# Mutating a minibinder against FliS

The target is FliS, a flagellar export chaperone from Anaeromicrobium, possibly represented here by a single domain. The site is a largely helical surface near its N-terminus, where hydrophobic side chains lie among polar and charged ones.

Target sequence: MIDNEYYINKISTSNEAGLIAVMYELLIRHMGNCISKIENKEIDYVHVQKCKDILNEFFLITKGNNEISNNIRGLLLYVNKLIDKGYHLKDVNQYKESIKIIHPLYEAWDQLSKCESNDVNRYNGYGMDKMYTHNNFNGKG

Starting binder, 74 residues: MSIKKKAEIIAKFVMRLDKQAIIALKLLNPEDPDLAEIKDFLLENIDELAELRKSFKSEEDAVKYFVEYLEKQQ

In silico complex, binder last:
Amino acid sequence: MIDNEYYINKISTSNEAGLIAVMYELLIRHMGNCISKIENKEIDYVHVQKCKDILNEFFLITKGNNEISNNIRGLLLYVNKLIDKGYHLKDVNQYKESIKIIHPLYEAWDQLSKCESNDVNRYNGYGMDKMYTHNNFNGKG
Amino acid sequence: MSIKKKAEIIAKFVMRLDKQAIIALKLLNPEDPDLAEIKDFLLENIDELAELRKSFKSEEDAVKYFVEYLEKQQ
Repeated sequence: MIDNEYYINKISTSNEAGLIAVMYELLIRHMGNCISKIENKEIDYVHVQKCKDILNEFFLITKGNNEISNNIRGLLLYVNKLIDKGYHLKDVNQYKESIKIIHPLYEAWDQLSKCESNDVNRYNGYGMDKMYTHNNFNGKG
Repeated sequence: MSIKKKAEIIAKFVMRLDKQAIIALKLLNPEDPDLAEIKDFLLENIDELAELRKSFKSEEDAVKYFVEYLEKQQ
């Protein structure tokens, strides 16, 4: 089903935790597409590059120099290596392992988004400070 | 997609238009050409839309504005 209307609506209506969950969900979707391309013996730079773009955004927003944020960055680095190996070797198992690592992160942020609480310990447990959107816009062209 | 539905989607984004929503929108790759057009419109006009947002008192005001805007484009 080609229903990206779900994601557009979700992005426009989600709180901050829900937006992070959407980013993890998109990462998993692109990893699944990478698997599909390998299984169909097709060459596709689009989905692997989208995976790396999403991982780069997570690196940029994972702030702090504490054990929690360092552990999250380490996990993201490991996933990046699995994606690189999966791409180079055309090995779906690397992508499947990546999904196993990412899926609990998705679930945690999705669950947090539904609690509607400002549980600071939960944000810190995933290596992120609560994002401030006081201006509601950070424009760049 | 109807003009009103397009305007509602655009208005929701404009009223929300924050850094995290922009990042999530950038990462989305819609197959529907109407949705792709909306994504491109939003991302190409971020600075202007951020300024325009200041003039809206509610999402309903934004919807009315974008209905009129899109009707003029037709």

All structures and binding effects described here are computed, and none has been measured. Each step mutates the template, meaning the best design so far. Target residues are marked as belonging to FliS or the target; all others are the binder's.

## Helix 2 and the surrounding helices

Step 1. Evaluate p.Gln20Arg/p.Arg53Lys/p.Val67Ala: is it predicted to be a better, worse or equivalent binder? Gln20 in helix 2 rests against FliS Leu19, while Arg53 (helix 3) and Val67 (helix 4) make no lasting target contact.

Result: A worse binder, by prediction, with no reliable placement on the target. Arginine may suit the hydrophobic neighbour poorly, but any of the mutations could be responsible.

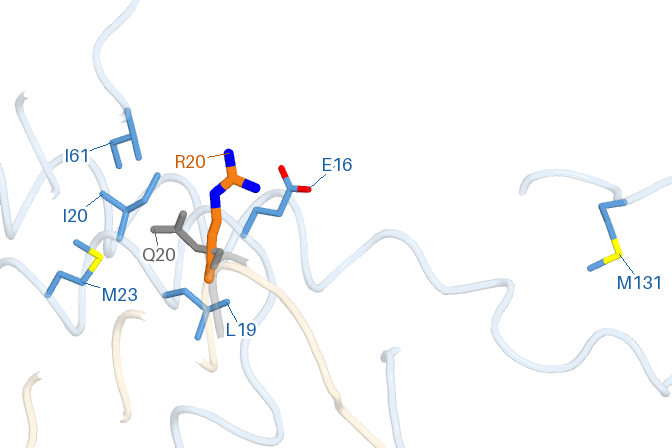
The p.Gln20Arg mutation near FliS Leu19, Ile20 and Met23, with the old side chain gray, the new one orange and target residues blue. Dashes in these pictures mark polar contacts in a single prediction; the description keeps to bonds found in a majority of the models.

Step 2. What happens to predicted binding in the p.Leu35His variant? Leu35 in helix 3 lies against FliS Asn4, Glu5 and Ile8.

Result: It likely goes down, and the binding position becomes uncertain. A polar imidazole probably covers the target's Ile8 less well than leucine does.

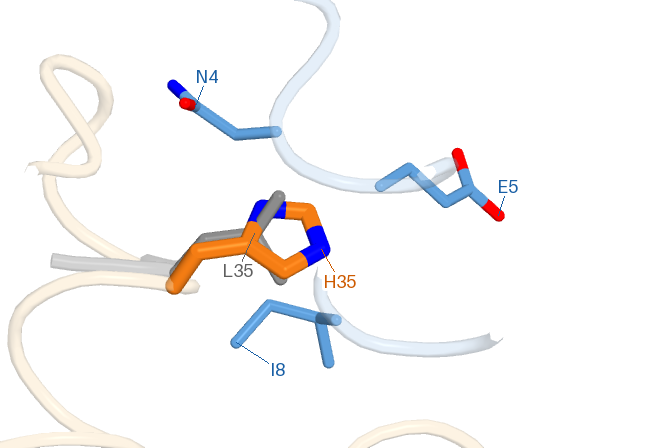
The p.Leu35His mutation beside FliS Asn4, Glu5 and Ile8.

Step 3. Classify p.Lys19Phe/p.Ala50Arg as affinity-enhancing, affinity-reducing or neutral in the model. Lys19 in helix 2 grazes FliS Asn138, and Ala50 in helix 3 has no regular partner on the target.

Result: Predicted to be affinity-reducing. No clear arrangement emerges, and the sparse original contacts do not explain why.

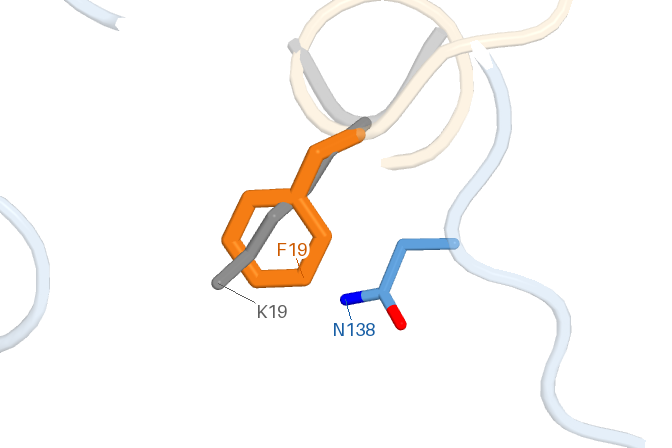
The p.Lys19Phe mutation near FliS Asn138, overlaid on the template's pose.

Step 4. What is the expected net effect of p.Phe13Val/p.Ile23Tyr/p.Glu31Ile? Phe13 in helix 1 covers FliS Ile8, Ile11 and Ser12. Ile23 in helix 2 meets FliS Glu57, and the loop residue Glu31 brushes FliS Asn4.

Result: A net loss in predicted binding, without a dependable pose. Valine may be too small to cover the target's isoleucines, although its effect is not isolated.

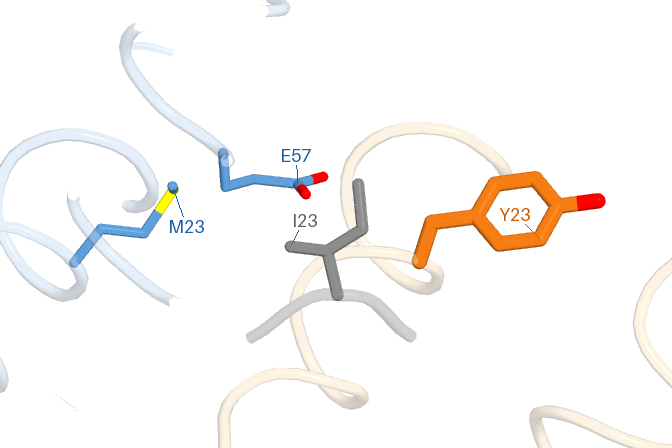
The p.Ile23Tyr mutation beside FliS Met23 and Glu57.

Step 5. Does p.Ile23His/p.Ala50Tyr bring stronger predicted binding than the template? Ile23 leans on FliS Glu57, while Ala50 has no stable contact.

Result: No, modelled binding weakens and the pose is unresolved. As in step 4, a ring may fit position 23 poorly, but both variants carry other mutations.

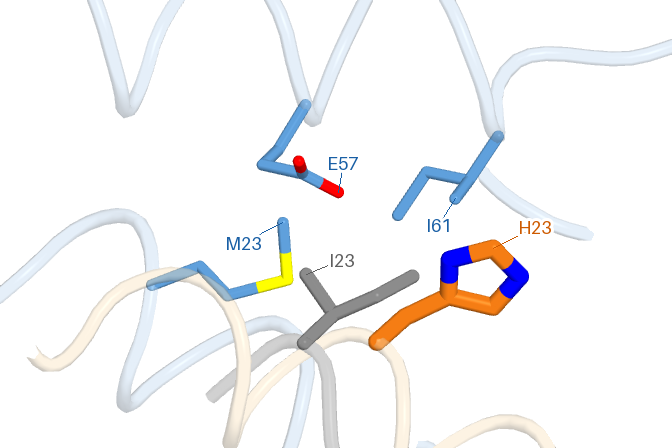
The p.Ile23His mutation near FliS Met23, Glu57 and Ile61.

Step 6. Evaluate p.Asp47Phe: better, worse or equivalent in the prediction? Asp47 in helix 3 has no consistent target contact.

Result: A worse predicted binder, with no trustworthy placement. Contacts offer no explanation; replacing a charge with an aromatic ring might disturb the binder itself.

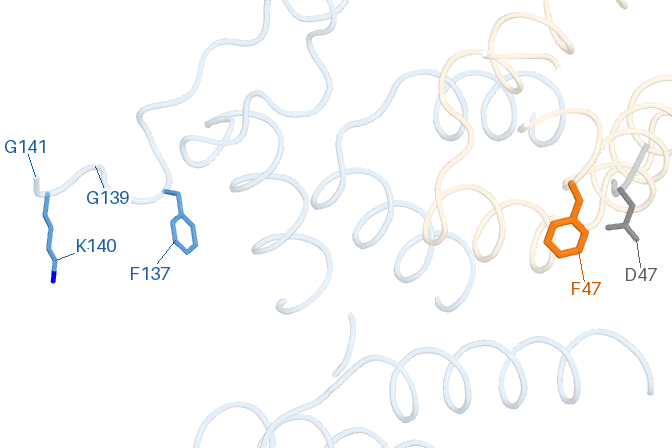
The p.Asp47Phe mutation with FliS Phe137, Gly139, Lys140 and Gly141.

## Helix 2, its flanking loops and helix 1

Step 7. What happens to predicted binding with p.Asp18Arg/p.Asn29Asp? Both positions are in loops, Asp18 just reaching FliS Leu19 and Asn136, and Asn29 skimming FliS Asn4.

Result: It likely goes up, and this variant becomes the template. Arg18 hydrogen-bonds to the backbone of FliS Ile11 and Ser14, Asp29 lightly touches FliS Asn4 and His47, and Leu27 loses contact with FliS Glu57. Arginine can donate to backbone carbonyls where aspartate cannot, which may help, though the two mutations are not separated.

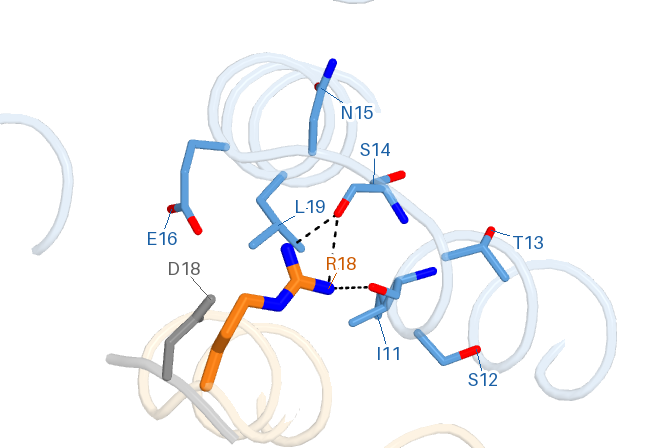
The p.Asp18Arg mutation beside FliS Ile11, Ser12, Ser14 and Leu19.

Step 8. Classify the predicted effect of p.Lys12Ala/p.Arg16Glu/p.Leu28Ile: enhancing, reducing or neutral? In helix 1, Lys12 hydrogen-bonds to FliS Asn9 and contacts FliS Ser12, while Arg16 bonds to the backbone of FliS Thr13 and Ser14. The loop residue Leu28 sits against FliS Tyr7 and Leu26.

Result: Strongly affinity-reducing in the model, which finds no convincing pose. Removing hydrogen-bond donors while reshaping a hydrophobic contact may together cost too much.

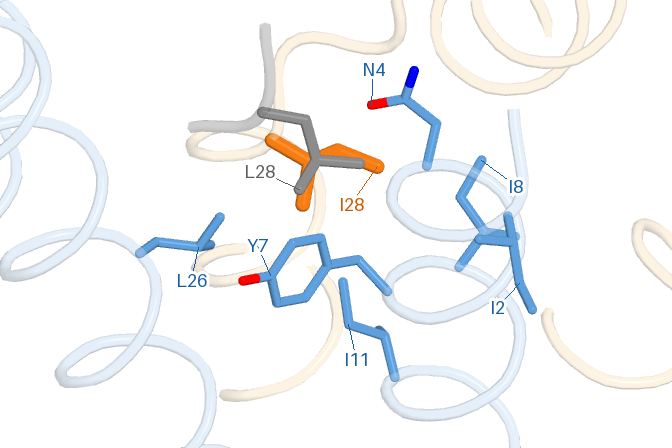
The p.Leu28Ile mutation among FliS Tyr7, Ile8, Ile11 and Leu26.

Step 9. What net effect is expected from p.Gln20Lys/p.Ala24Glu/p.Leu28Val? Gln20 meets FliS Leu19, Ala24 in helix 2 meets FliS Ile11, and Leu28 meets FliS Tyr7 and Leu26.

Result: A large net loss in predicted binding, with the placement in doubt. Plausibly, new charges face hydrophobic surface while the shorter valine leaves a gap.

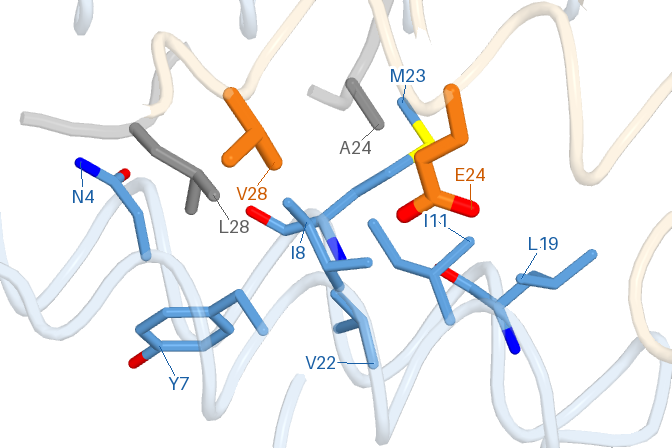
The p.Leu28Val and p.Ala24Glu mutations near FliS Tyr7, Ile11, Leu19 and Met23.

Step 10. Is p.Arg16Asn/p.Ile23Leu predicted to bind more strongly than the template? Arg16 bonds to the backbone of FliS Thr13 and Ser14, and Ile23 touches FliS Glu57.

Result: No, expected binding weakens sharply and no pose is well supported. Asparagine may lack the reach for that backbone, or leucine's different branching may fit poorly.

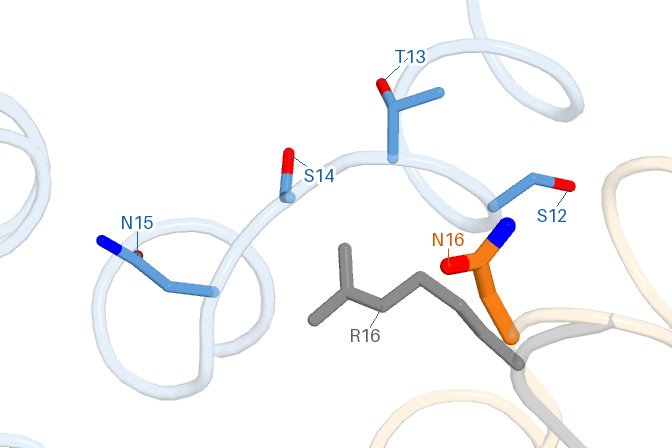
The p.Arg16Asn mutation beside FliS Ser12, Thr13, Ser14 and Asn15.

## The helical bundle and position 20

Step 11. Evaluate p.Met15Glu: a better, worse or equivalent predicted binder? Met15 in helix 1 makes no persistent target contact.

Result: A much worse binder in the model, lacking a reliable position. No lost contact accounts for this.

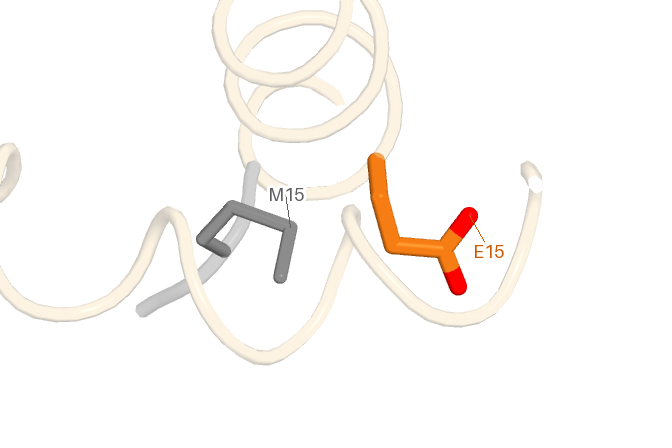
The p.Met15Glu mutation overlaid on the template's pose, with no target residue close enough to draw.

Step 12. What happens to predicted binding with p.Ala36Asp? Ala36 in helix 3 has no steady partner on FliS.

Result: It likely goes up, making this the new template. Asp36 has no steady partner either, so any benefit is presumably indirect, perhaps through the binder's charge or helix stability.

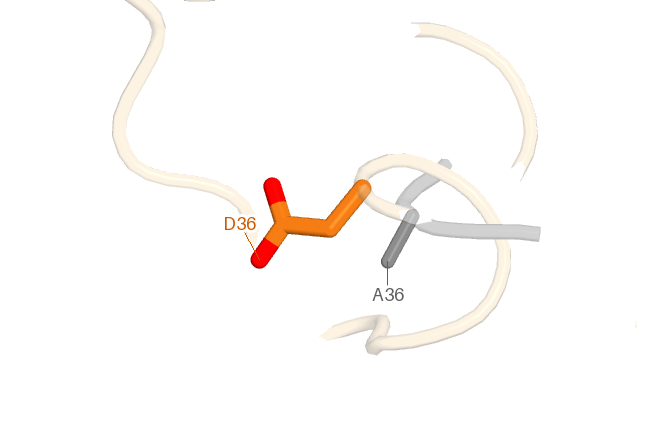
The p.Ala36Asp mutation, with no target residue close enough to draw.

Step 13. Classify p.Lys12Gln/p.Gln20Leu/p.Leu35Phe as enhancing, reducing or neutral for modelled affinity. In this template, Lys12 grazes FliS Asn9 and Ser12, Gln20 rests on FliS Tyr132, and Leu35 on FliS Ile8.

Result: Strongly affinity-reducing, by prediction. Gln12 contacts FliS Ser12, Leu20 contacts FliS Leu19, Ile20 and Met23, and Phe35 contacts FliS Asn4 and Ile8. Arg18 also gains a bond to the FliS Ser12 backbone, and the Asp29 backbone one to FliS Asn4. These apparently favorable contacts leave the loss unexplained.

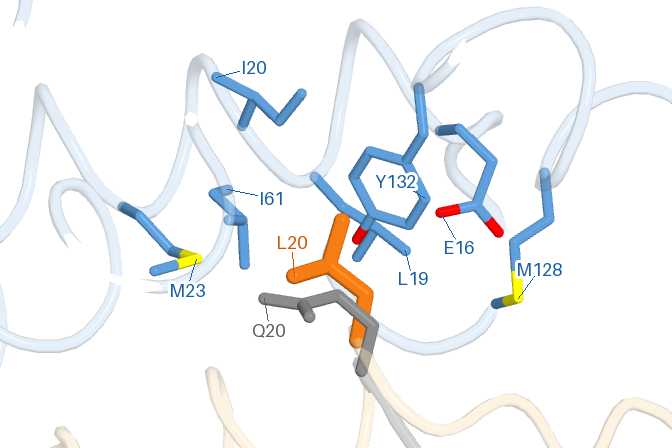
The p.Gln20Leu mutation near FliS Leu19, Ile20, Met23 and Tyr132.

Step 14. What is the expected net effect of p.Met15Glu/p.Glu59Ile? Neither Met15 nor Glu59, in helix 4, holds a regular target contact.

Result: A large net loss in predicted binding, with no settled pose. This resembles step 11, which shares p.Met15Glu, and again the contacts give no reason.

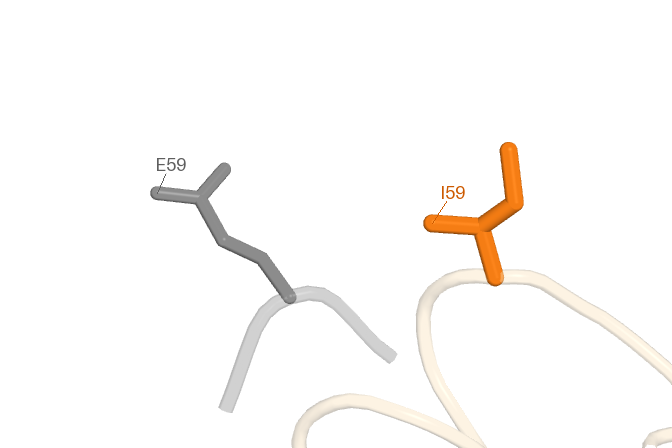
The p.Glu59Ile mutation overlaid on the template's pose, with no target residue close enough to draw.

Step 15. Does p.Gln20Tyr/p.Asp29His strengthen predicted binding? Gln20 lies against FliS Tyr132, and Asp29 brushes FliS Asn4, His30, Val46 and His47.

Result: No, modelled binding weakens greatly. Tyr20 reaches FliS Glu16, Leu19, Ile20 and Ile61, while His29 keeps the light contacts and adds FliS Lys50. Arg18 gains a bond to the FliS Ser12 backbone, but Ile9 leaves FliS Ile8. The tyrosine may shift the binder, or the target's histidines and lysine may prefer an acidic neighbour.

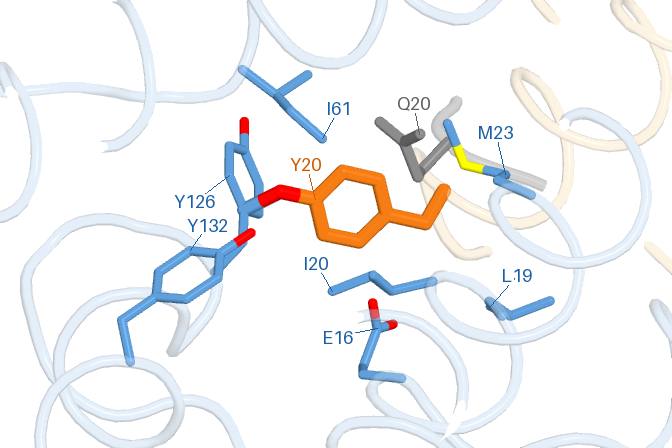
The p.Gln20Tyr mutation among FliS Glu16, Leu19, Ile20 and Ile61.

## Helix 1 and its adjoining loop

Step 16. Evaluate p.Arg16Pro/p.Lys26Arg: better, worse or equivalent by prediction? Arg16 bonds to the backbone of FliS Thr13 and Ser14, and the backbone of Lys26 in helix 2 bonds to FliS Lys50.

Result: A worse predicted binder. Arg26 keeps its backbone bond, and the Asp29 backbone gains one to FliS Asn4. However, Pro16 only skims FliS Ser12, and Arg18 loses its bond to FliS Ile11. Proline donates no hydrogen bond and may distort the helix end, making it the likelier cause.

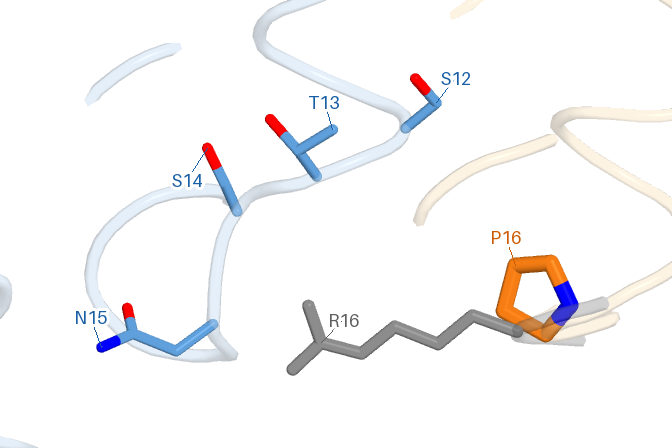
The p.Arg16Pro mutation beside FliS Ser12, Thr13, Ser14 and Asn15.

Step 17. What happens to predicted binding with p.Lys5Glu/p.Arg18Asn? Lys5 in helix 1 forms a salt bridge with FliS Glu5. Arg18 bonds to the backbone of FliS Ile11 and Ser14 and touches FliS Leu19.

Result: It likely drops steeply. The binder's new Glu5 has no stable partner, and Asn18 hydrogen-bonds to FliS Glu16 instead. Turning a salt bridge into a pair of like charges is a plausible cause, though it is not tested alone.

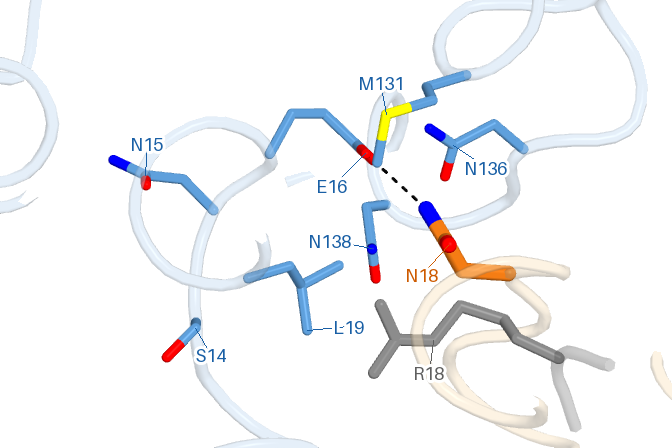
The p.Arg18Asn mutation near FliS Ser14, Glu16 and Leu19.

Step 18. Classify p.Met15Glu/p.Lys39Ala/p.Gln73Lys as enhancing, reducing or neutral for predicted affinity. Met15, Lys39 (helix 3) and Gln73 (helix 4) all lack lasting target contacts.

Result: Strongly affinity-enhancing in the model, and the variant becomes the template. Glu15 lies against FliS Gly125 and Tyr126, with a backbone hydrogen bond to the latter, while Ala39 and Lys73 have no steady contacts. Arg18 gains a bond to the FliS Ser12 backbone, Gln20 meets FliS Met23, and Leu28 meets FliS Asn4; Arg16 releases FliS Ser14.

Engaging the target's Tyr126 loop may underlie the gain. Yet p.Met15Glu fares badly in steps 11 and 14, so its effect appears to depend on the accompanying mutations.

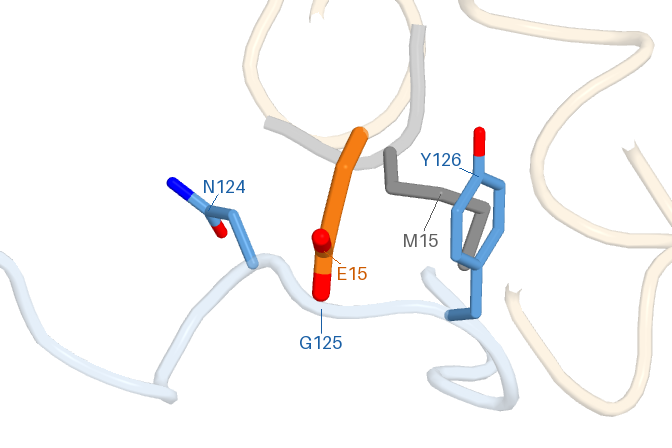
The p.Met15Glu mutation beside FliS Asn124, Gly125 and Tyr126, with the old binder overlaid on the new pose.

Step 19. What net effect is expected from p.Arg18Asp/p.Glu59Ile? Arg18 bonds to the backbone of FliS Ile11, Ser12 and Ser14, and Glu59 now rests on FliS Tyr126.

Result: Essentially no net effect on predicted binding, so the template stays. Asp18 just brushes FliS Leu19, Ile59 keeps the tyrosine contact, and Leu35 leaves FliS Asn4 and Ile8. Arg16 regains the FliS Ser14 backbone, which may compensate. Arg18 thus seems dispensable in this setting.

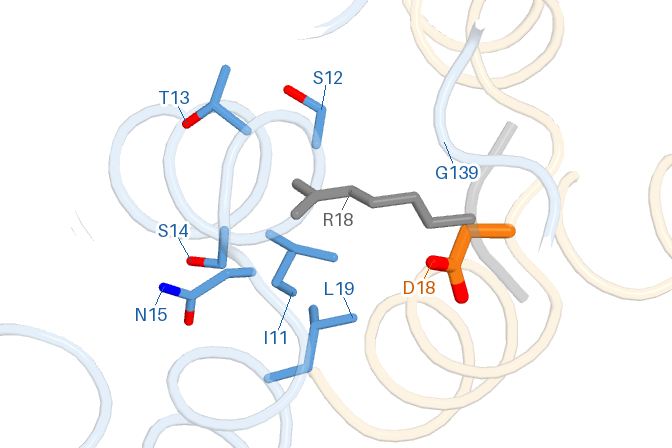
The p.Arg18Asp mutation near FliS Ile11, Ser12, Ser14 and Leu19.

## The whole interface

The best design comes from step 18 and carries p.Met15Glu/p.Asp18Arg/p.Asn29Asp/p.Ala36Asp/p.Lys39Ala/p.Gln73Lys. It is predicted to bind far better than the starting binder, with a confidently modelled interface.

Final sequence: MSIKKKAEIIAKFVERLRKQAIIALKLLDPEDPDLDEIADFLLENIDELAELRKSFKSEEDAVKYFVEYLEKKQ

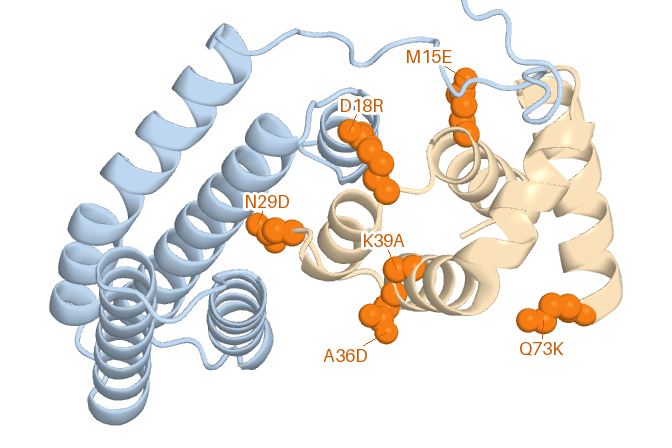
The final complex, with FliS pale blue, the binder pale orange and side chains that differ from the start as orange spheres.

The predictions favor a hydrophobic core: Ile9, Phe13, Ala24, Leu28 and Leu35 against FliS Tyr7, Ile8, Ile11 and Leu26, with Ala21, Ile23 and Leu27 extending it along helix 2. Gln20 is favored beside FliS Leu19 and Met23, since every variant replacing it fares worse, although none does so alone.

Around this core they favor complementary polar groups. Lys5 pairs with FliS Glu5, and Lys12 bonds to FliS Asn9. Asp29 forms a salt bridge with FliS Arg29 and a hydrogen bond to FliS Asn33. An arginine at position 16 or 18 reaches the target backbone around Ser14. FliS Tyr126 is held by Ala11, Glu15, Arg53, Phe56, Glu59 and Ala62, through packing and backbone bonds that need no particular charge.

The predictions disfavor histidine at position 35, phenylalanine at 47, and Glu15 without its accompanying mutations. Less directly, they argue against shrinking or charging the core, replacing Ile23 and reversing the charge of Lys5. Extra contacts alone do not ensure a predicted gain, and positions outside the interface, such as 36, can still matter.